Client: I have two sequences to discuss.
Target, a SpaA-like prealbumin fold domain-containing protein from Clostridium: MNDTFSEVDSQSTDNANGEIIVTSVLGSGENELLQGVKINLYKINGLSPVLIESKITDEEGKVIFGGIENGCYRIIEIIDKRYFEKPKYTKWNEITIDDANKKQNLVVINKIKKLAAQNEHRI
Starting binder, a 67-residue minibinder: NREEMIRALRELFSLIKGLPIRNIVYIFELIENPKKTTKDIVSEILKLKPVDKKKLEQVIEKLKAMQ
Where do they meet?

Consultant: Mostly along the binder's helix 2. I21 sits against the target's G36, V37 and F84 and shares a backbone hydrogen bond with its Q35. V25 lies on target D80 and Y83, and F28 on target Y83, I112 and L115. Binder E29 forms a salt bridge with target R82, and binder E32 hydrogen-bonds to target Y83. Helix 1 adds M5, L9 and F13, which face target K114, L115, I112, L26 and E32. Structures and binding verdicts here all come from computation; none is a laboratory measurement.

Client: Take I24->S and E32->Y together. What do those positions do beforehand?

Consultant: I24, on helix 2, only grazes target L34 and F84, while binder E32 holds Y83. This variant is predicted to bind much more weakly, so the starting sequence remains the working design. The model settles on no reliable placement for either new residue. Serine's small, polar side chain probably suits the greasy surroundings of L34 and F84 poorly, but the pair can't be separated here.

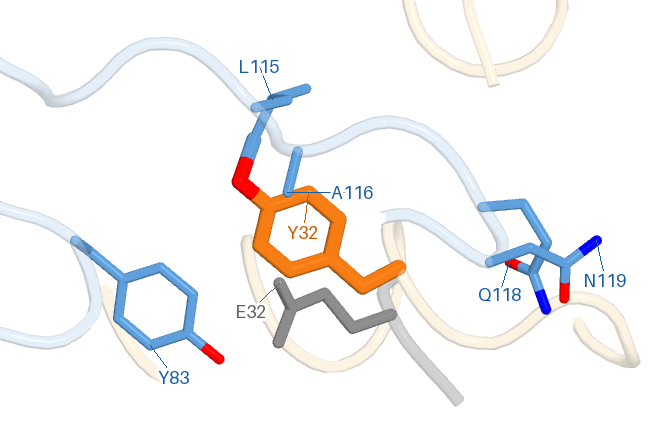
Close-up of E32->Y, with target Y83, L115, A116, Q118 and N119 drawn; the old side chain is gray, the new one orange and the target blue. Dashes in these pictures mark polar contacts in a single prediction; only those that persist from model to model count as bonds in the text.

Client: What about V25->E alone?

Consultant: V25 is mid-helix 2, against target D80 and Y83. With glutamate there, the design is predicted to bind more weakly, and the mutation is dropped. E25 still reaches both residues, so contact isn't what is missing. The likely problem is charge: a negative side chain now sits close to the negative D80.

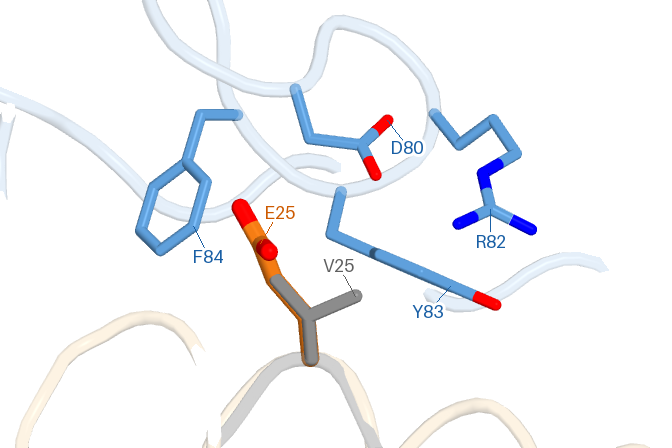
Close-up of V25->E, with target D80, R82, Y83 and F84 drawn.

Client: And V25->G combined with F28->E?

Consultant: V25 covers D80 and Y83; F28, one helical turn on, covers Y83, I112 and L115. Together the mutations are predicted to make binding far weaker, and neither is kept. No trustworthy pose emerges. A plausible reading is that the variant strips away two neighboring hydrophobic side chains at once, though this pair alone can't say which matters more.

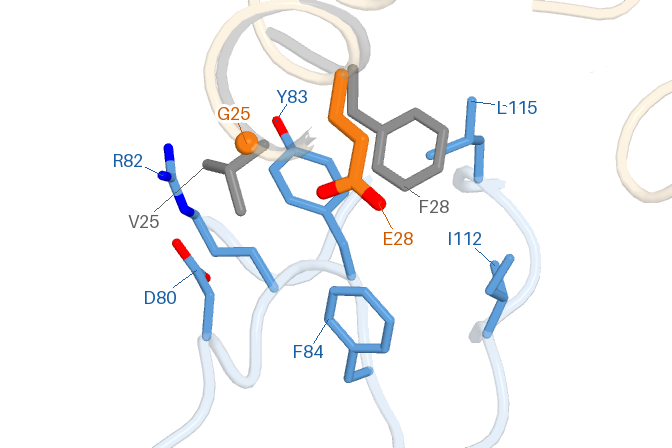
Close-up of F28->E and V25->G, laid onto the earlier design's pose, with target D80, R82, Y83, F84, I112 and L115 drawn.

Client: Binder E32 touches Y83. What if E32->G removes that side chain?

Consultant: The hydrogen bond to Y83 and the packing against its ring both go, and G32 has no lasting contact with the target. Yet predicted binding is essentially unchanged. The working design stays as it is. The inference is that this contact, at the far end of helix 2, contributes little by itself.

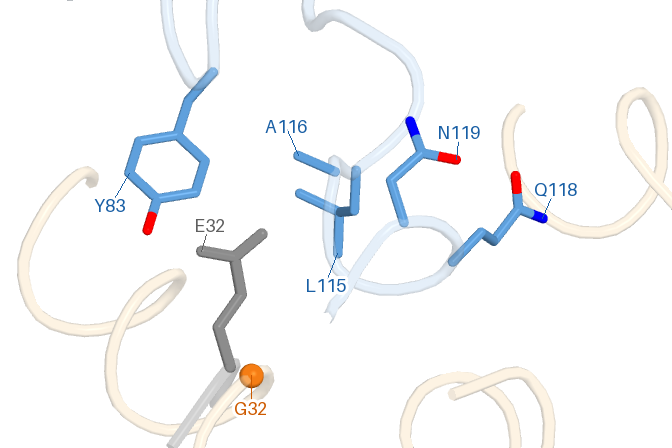
Close-up of E32->G, with target Y83, L115, A116, Q118 and N119 drawn.

Client: Now I24->Y with E29->K. What is at stake?

Consultant: I24 has its light touch on L34 and F84; E29 has packing on R82 and Y83 plus the salt bridge to R82. The pair is predicted to bind more weakly and is set aside. Y24 now brushes target E32 instead, K29 keeps only Y83, and F28 picks up F84. Lysine probably hurts by placing a positive charge near the positive R82, but the tyrosine may share the blame.

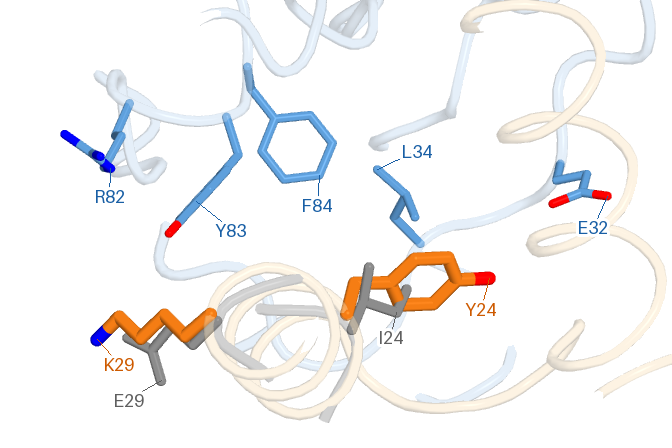
Close-up of E29->K and I24->Y, with target E32, L34, R82, Y83 and F84 drawn.

Client: Can F28->E be judged without a partner mutation?

Consultant: Yes. The phenylalanine bridges Y83, I112 and L115. Replacing it alone is predicted to weaken binding, so F28 stays. E28 keeps only Y83, and the whole pose shifts: M5 loses L115, L9 loses I112 and F13 loses L26, while I6 gains L115 and I24 gains F84. A charged side chain is likely a poor match for hydrophobic I112 and L115.

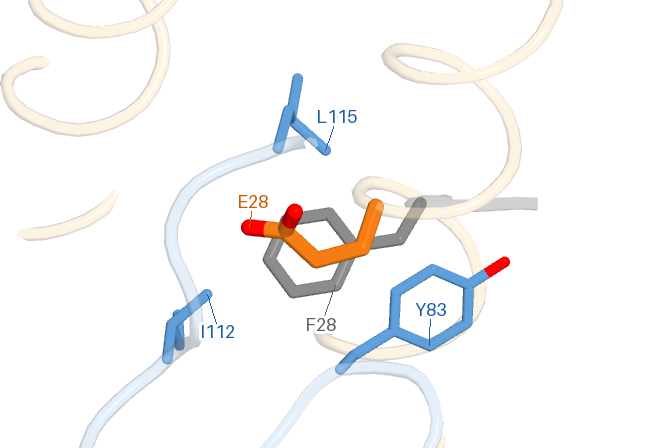
Close-up of F28->E, with target Y83, I112 and L115 drawn.

Client: Suppose F13->W goes in alongside E29->A.

Consultant: F13, on helix 1, rests on target L26 and E32; E29 has its salt bridge and packing at R82 and Y83. The double variant is predicted to bind more weakly, and the working design stands. W13 keeps both old contacts and adds I112, while A29 merely grazes Y83. The short alanine may be the weak point, since it reaches so little, but the tryptophan isn't cleared by this result.

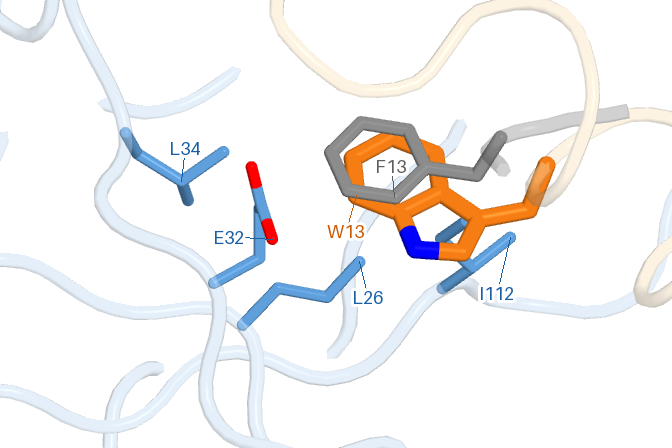
Close-up of F13->W, with target L26, E32, L34 and I112 drawn.

Client: What does I24->E do as a single mutation?

Consultant: The isoleucine's contact with L34 and F84 is slight, so the position might look tolerant. Even so, glutamate there is predicted to bind far more weakly, and I24 is retained. The model finds no dependable pose. Putting a charge beside two hydrophobic target residues is the probable cause.

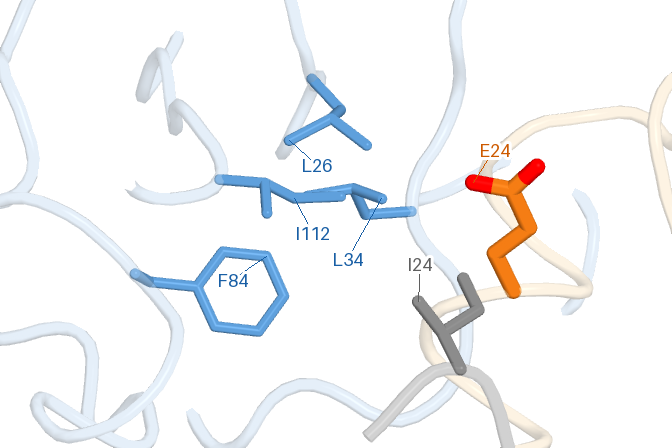
Close-up of I24->E, with target L26, L34, F84 and I112 drawn.

Client: At the tail, consider Q67->F.

Consultant: Q67 is the last residue, in a loop, skimming target L115, A116 and Q118. The change leaves predicted binding about level, and the working design keeps its glutamine. F67 settles on L115, but M5 lets go of the same residue. One hydrophobic contact seems to replace another, which would explain the lack of net gain.

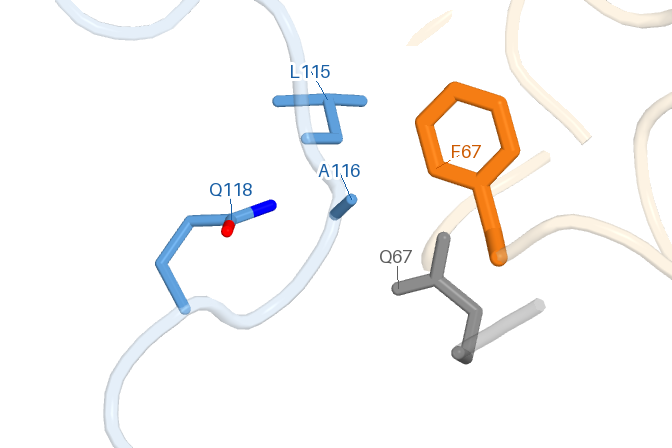
Close-up of Q67->F, with target L115, A116 and Q118 drawn.

Client: And M5->K, near the start of helix 1?

Consultant: M5 lies on target K114 and L115. Here too, the variant is predicted to bind about as well as before, and it isn't adopted. K5 makes no lasting contact, the pose shifts, and L9 loses I112. Lysine has an obvious reason to avoid K114, as both are positive. The level result suggests that this end of helix 1 is not critical.

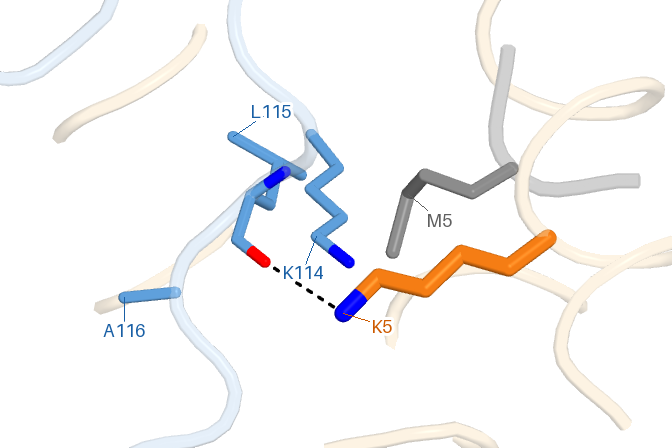
Close-up of M5->K, with target K114, L115 and A116 drawn.

Client: How much does the salt bridge matter? Try E29->Q.

Consultant: Glutamine is close to glutamate in size but uncharged, so it tests the charge at R82 fairly directly. The prediction is a tie, and E29 stays in the working design. Q29 still packs on Y83 but gives up R82. Losing the negative charge therefore appears tolerable when a side chain of similar length remains.

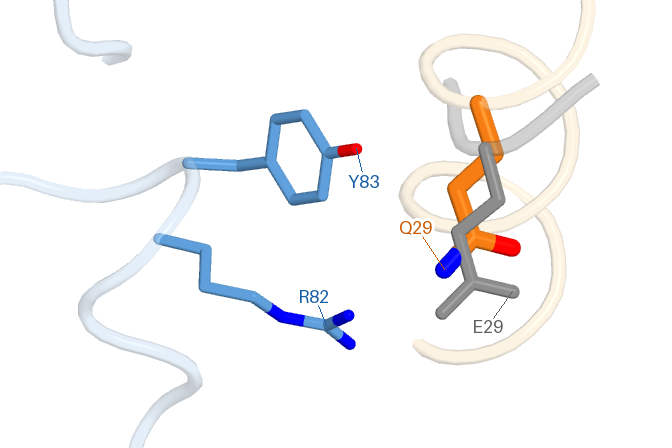
Close-up of E29->Q, with target R82 and Y83 drawn.

Client: Then E29->R, paired with P20->D?

Consultant: P20, in the loop before helix 2, just touches target Q35; E29 still has R82 and Y83. The pair is predicted to bind more weakly and goes no further. D20 grazes Q35 and G36, while R29 packs on Y83 with its positive charge close to R82's. That repulsion is the likelier culprit, although the loop mutation can't be ruled out.

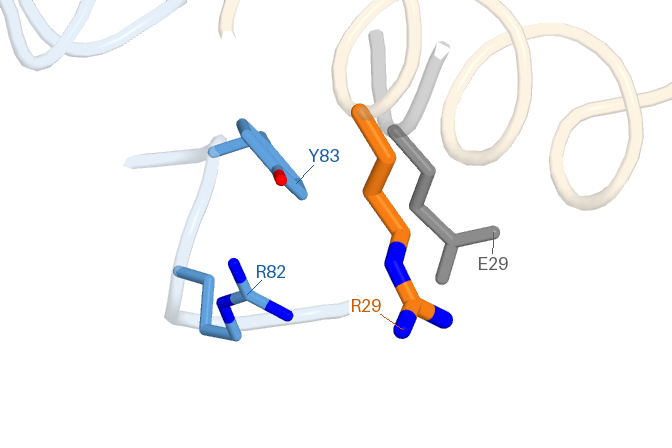
Close-up of E29->R, with target R82 and Y83 drawn.

Client: Next, E32->D with K36->L.

Consultant: Binder E32 bonds to and packs on Y83; K36, in the following loop, has no lasting target contact. This variant is predicted to bind more tightly, so both mutations enter the working design. D32 keeps both interactions with Y83, and L36 still touches nothing. Elsewhere, K17 now packs on target E32 and G18's backbone hydrogen-bonds to it, while M5 and L9 lose L115 and I112. The opposite charges of K17 and target E32 may help, but neither mutation can be credited separately.

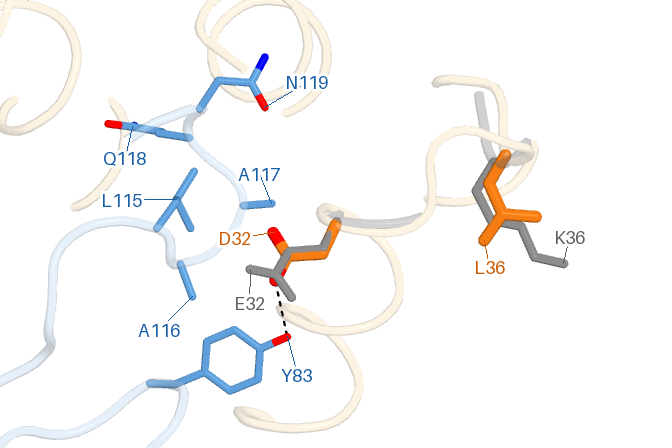
Close-up of E32->D and K36->L, with target Y83, L115, A116, A117, Q118 and N119 drawn.

Client: On that new background, what about F13->M?

Consultant: F13 now rests on target L26 and I112. Methionine is predicted to bind more tightly, and M13 joins the working design. Its contacts actually shrink to I112 alone, so they don't explain the gain. Perhaps methionine's flexible, unbranched chain simply fits more easily there.

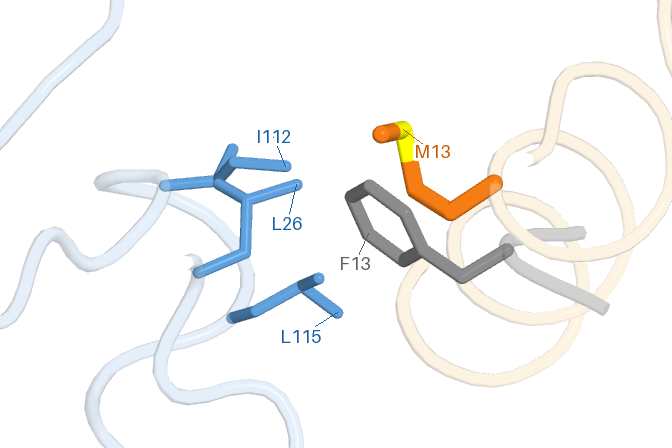
Close-up of F13->M, with target L26, I112 and L115 drawn.

Client: I27->V and K62->R both seem remote from the target.

Consultant: They are: I27 is on helix 2 and K62 on helix 4, and neither has a lasting target contact. Still, the pair is predicted to bind more tightly, and both mutations are carried forward. V27 and R62 don't touch the target either, so the contacts offer no explanation, and the gain can't be divided between them.

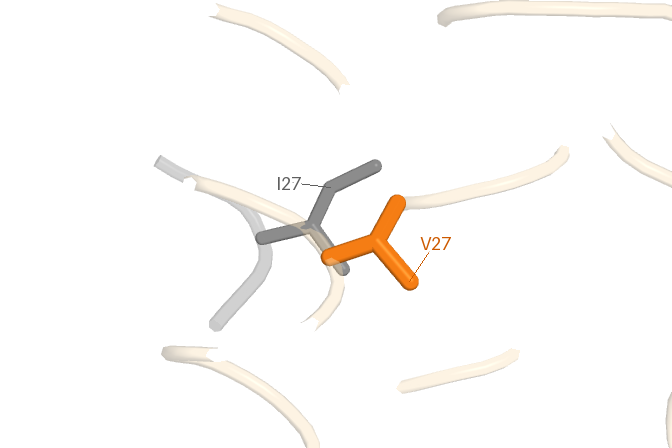
Close-up of I27->V, where no target residue is close enough to be drawn.

Client: What happens with K17->L and V25->N?

Consultant: K17 lightly touches target E30 and E32, and V25 covers D80 and Y83. Together the changes are predicted to bind far more weakly, so neither is adopted. L17 packs on target E32, and N25 still meets D80 and Y83, but G18 loses its backbone bond to E32 and D32 its packing on Y83. Removing a positive charge beside two glutamates could well contribute; the asparagine's share is unknown.

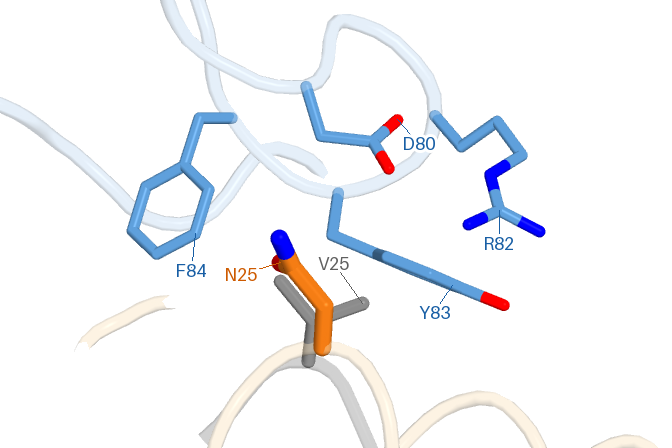
Close-up of V25->N, with target D80, R82, Y83 and F84 drawn.

Client: So which design comes out on top?

Consultant: The one carrying F13->M, I27->V, E32->D, K36->L and K62->R, predicted to bind far more tightly than the start.
Final binder: NREEMIRALRELMSLIKGLPIRNIVYVFELIDNPKLTTKDIVSEILKLKPVDKKKLEQVIERLKAMQ

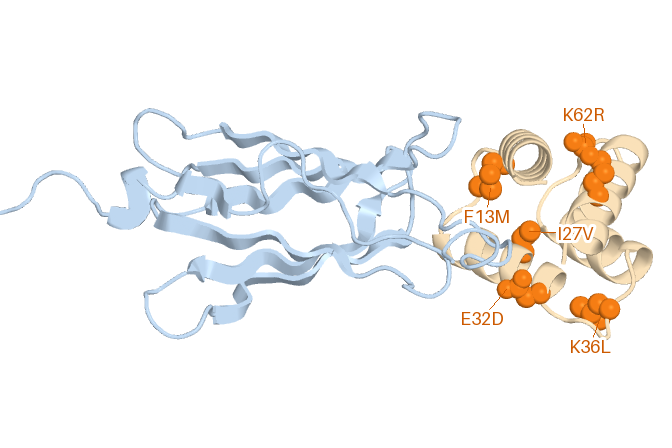
The whole final complex, with the target pale blue, the binder pale orange and the side chains that differ from the start shown as orange spheres.

Client: What does this target want from a binder?

Consultant: The predictions favor a helix 2 with a hydrophobic face. I21 makes the broadest contact, with target L34, G36, V37, I79 and F84, though no mutation tests it. Position 24 favors isoleucine: glutamate alone is predicted to be very costly, and serine and tyrosine appear only in weaker pairs. Position 25 favors valine. Glutamate fails there alone, while glycine and asparagine fail in company. Position 28 favors phenylalanine over glutamate, facing Y83 and I112.

Beside R82, position 29 favors glutamate or glutamine. Lysine and arginine are best avoided, with some doubt because each came with a partner, as did alanine. Position 32 is forgiving: aspartate belongs to the best design, glycine costs nothing noticeable, and tyrosine is untested alone. On helix 1, methionine is favored over phenylalanine at 13, while position 5 tolerates change. A positive residue at 17, near target E30 and E32, looks worth keeping, though that rests on one paired variant.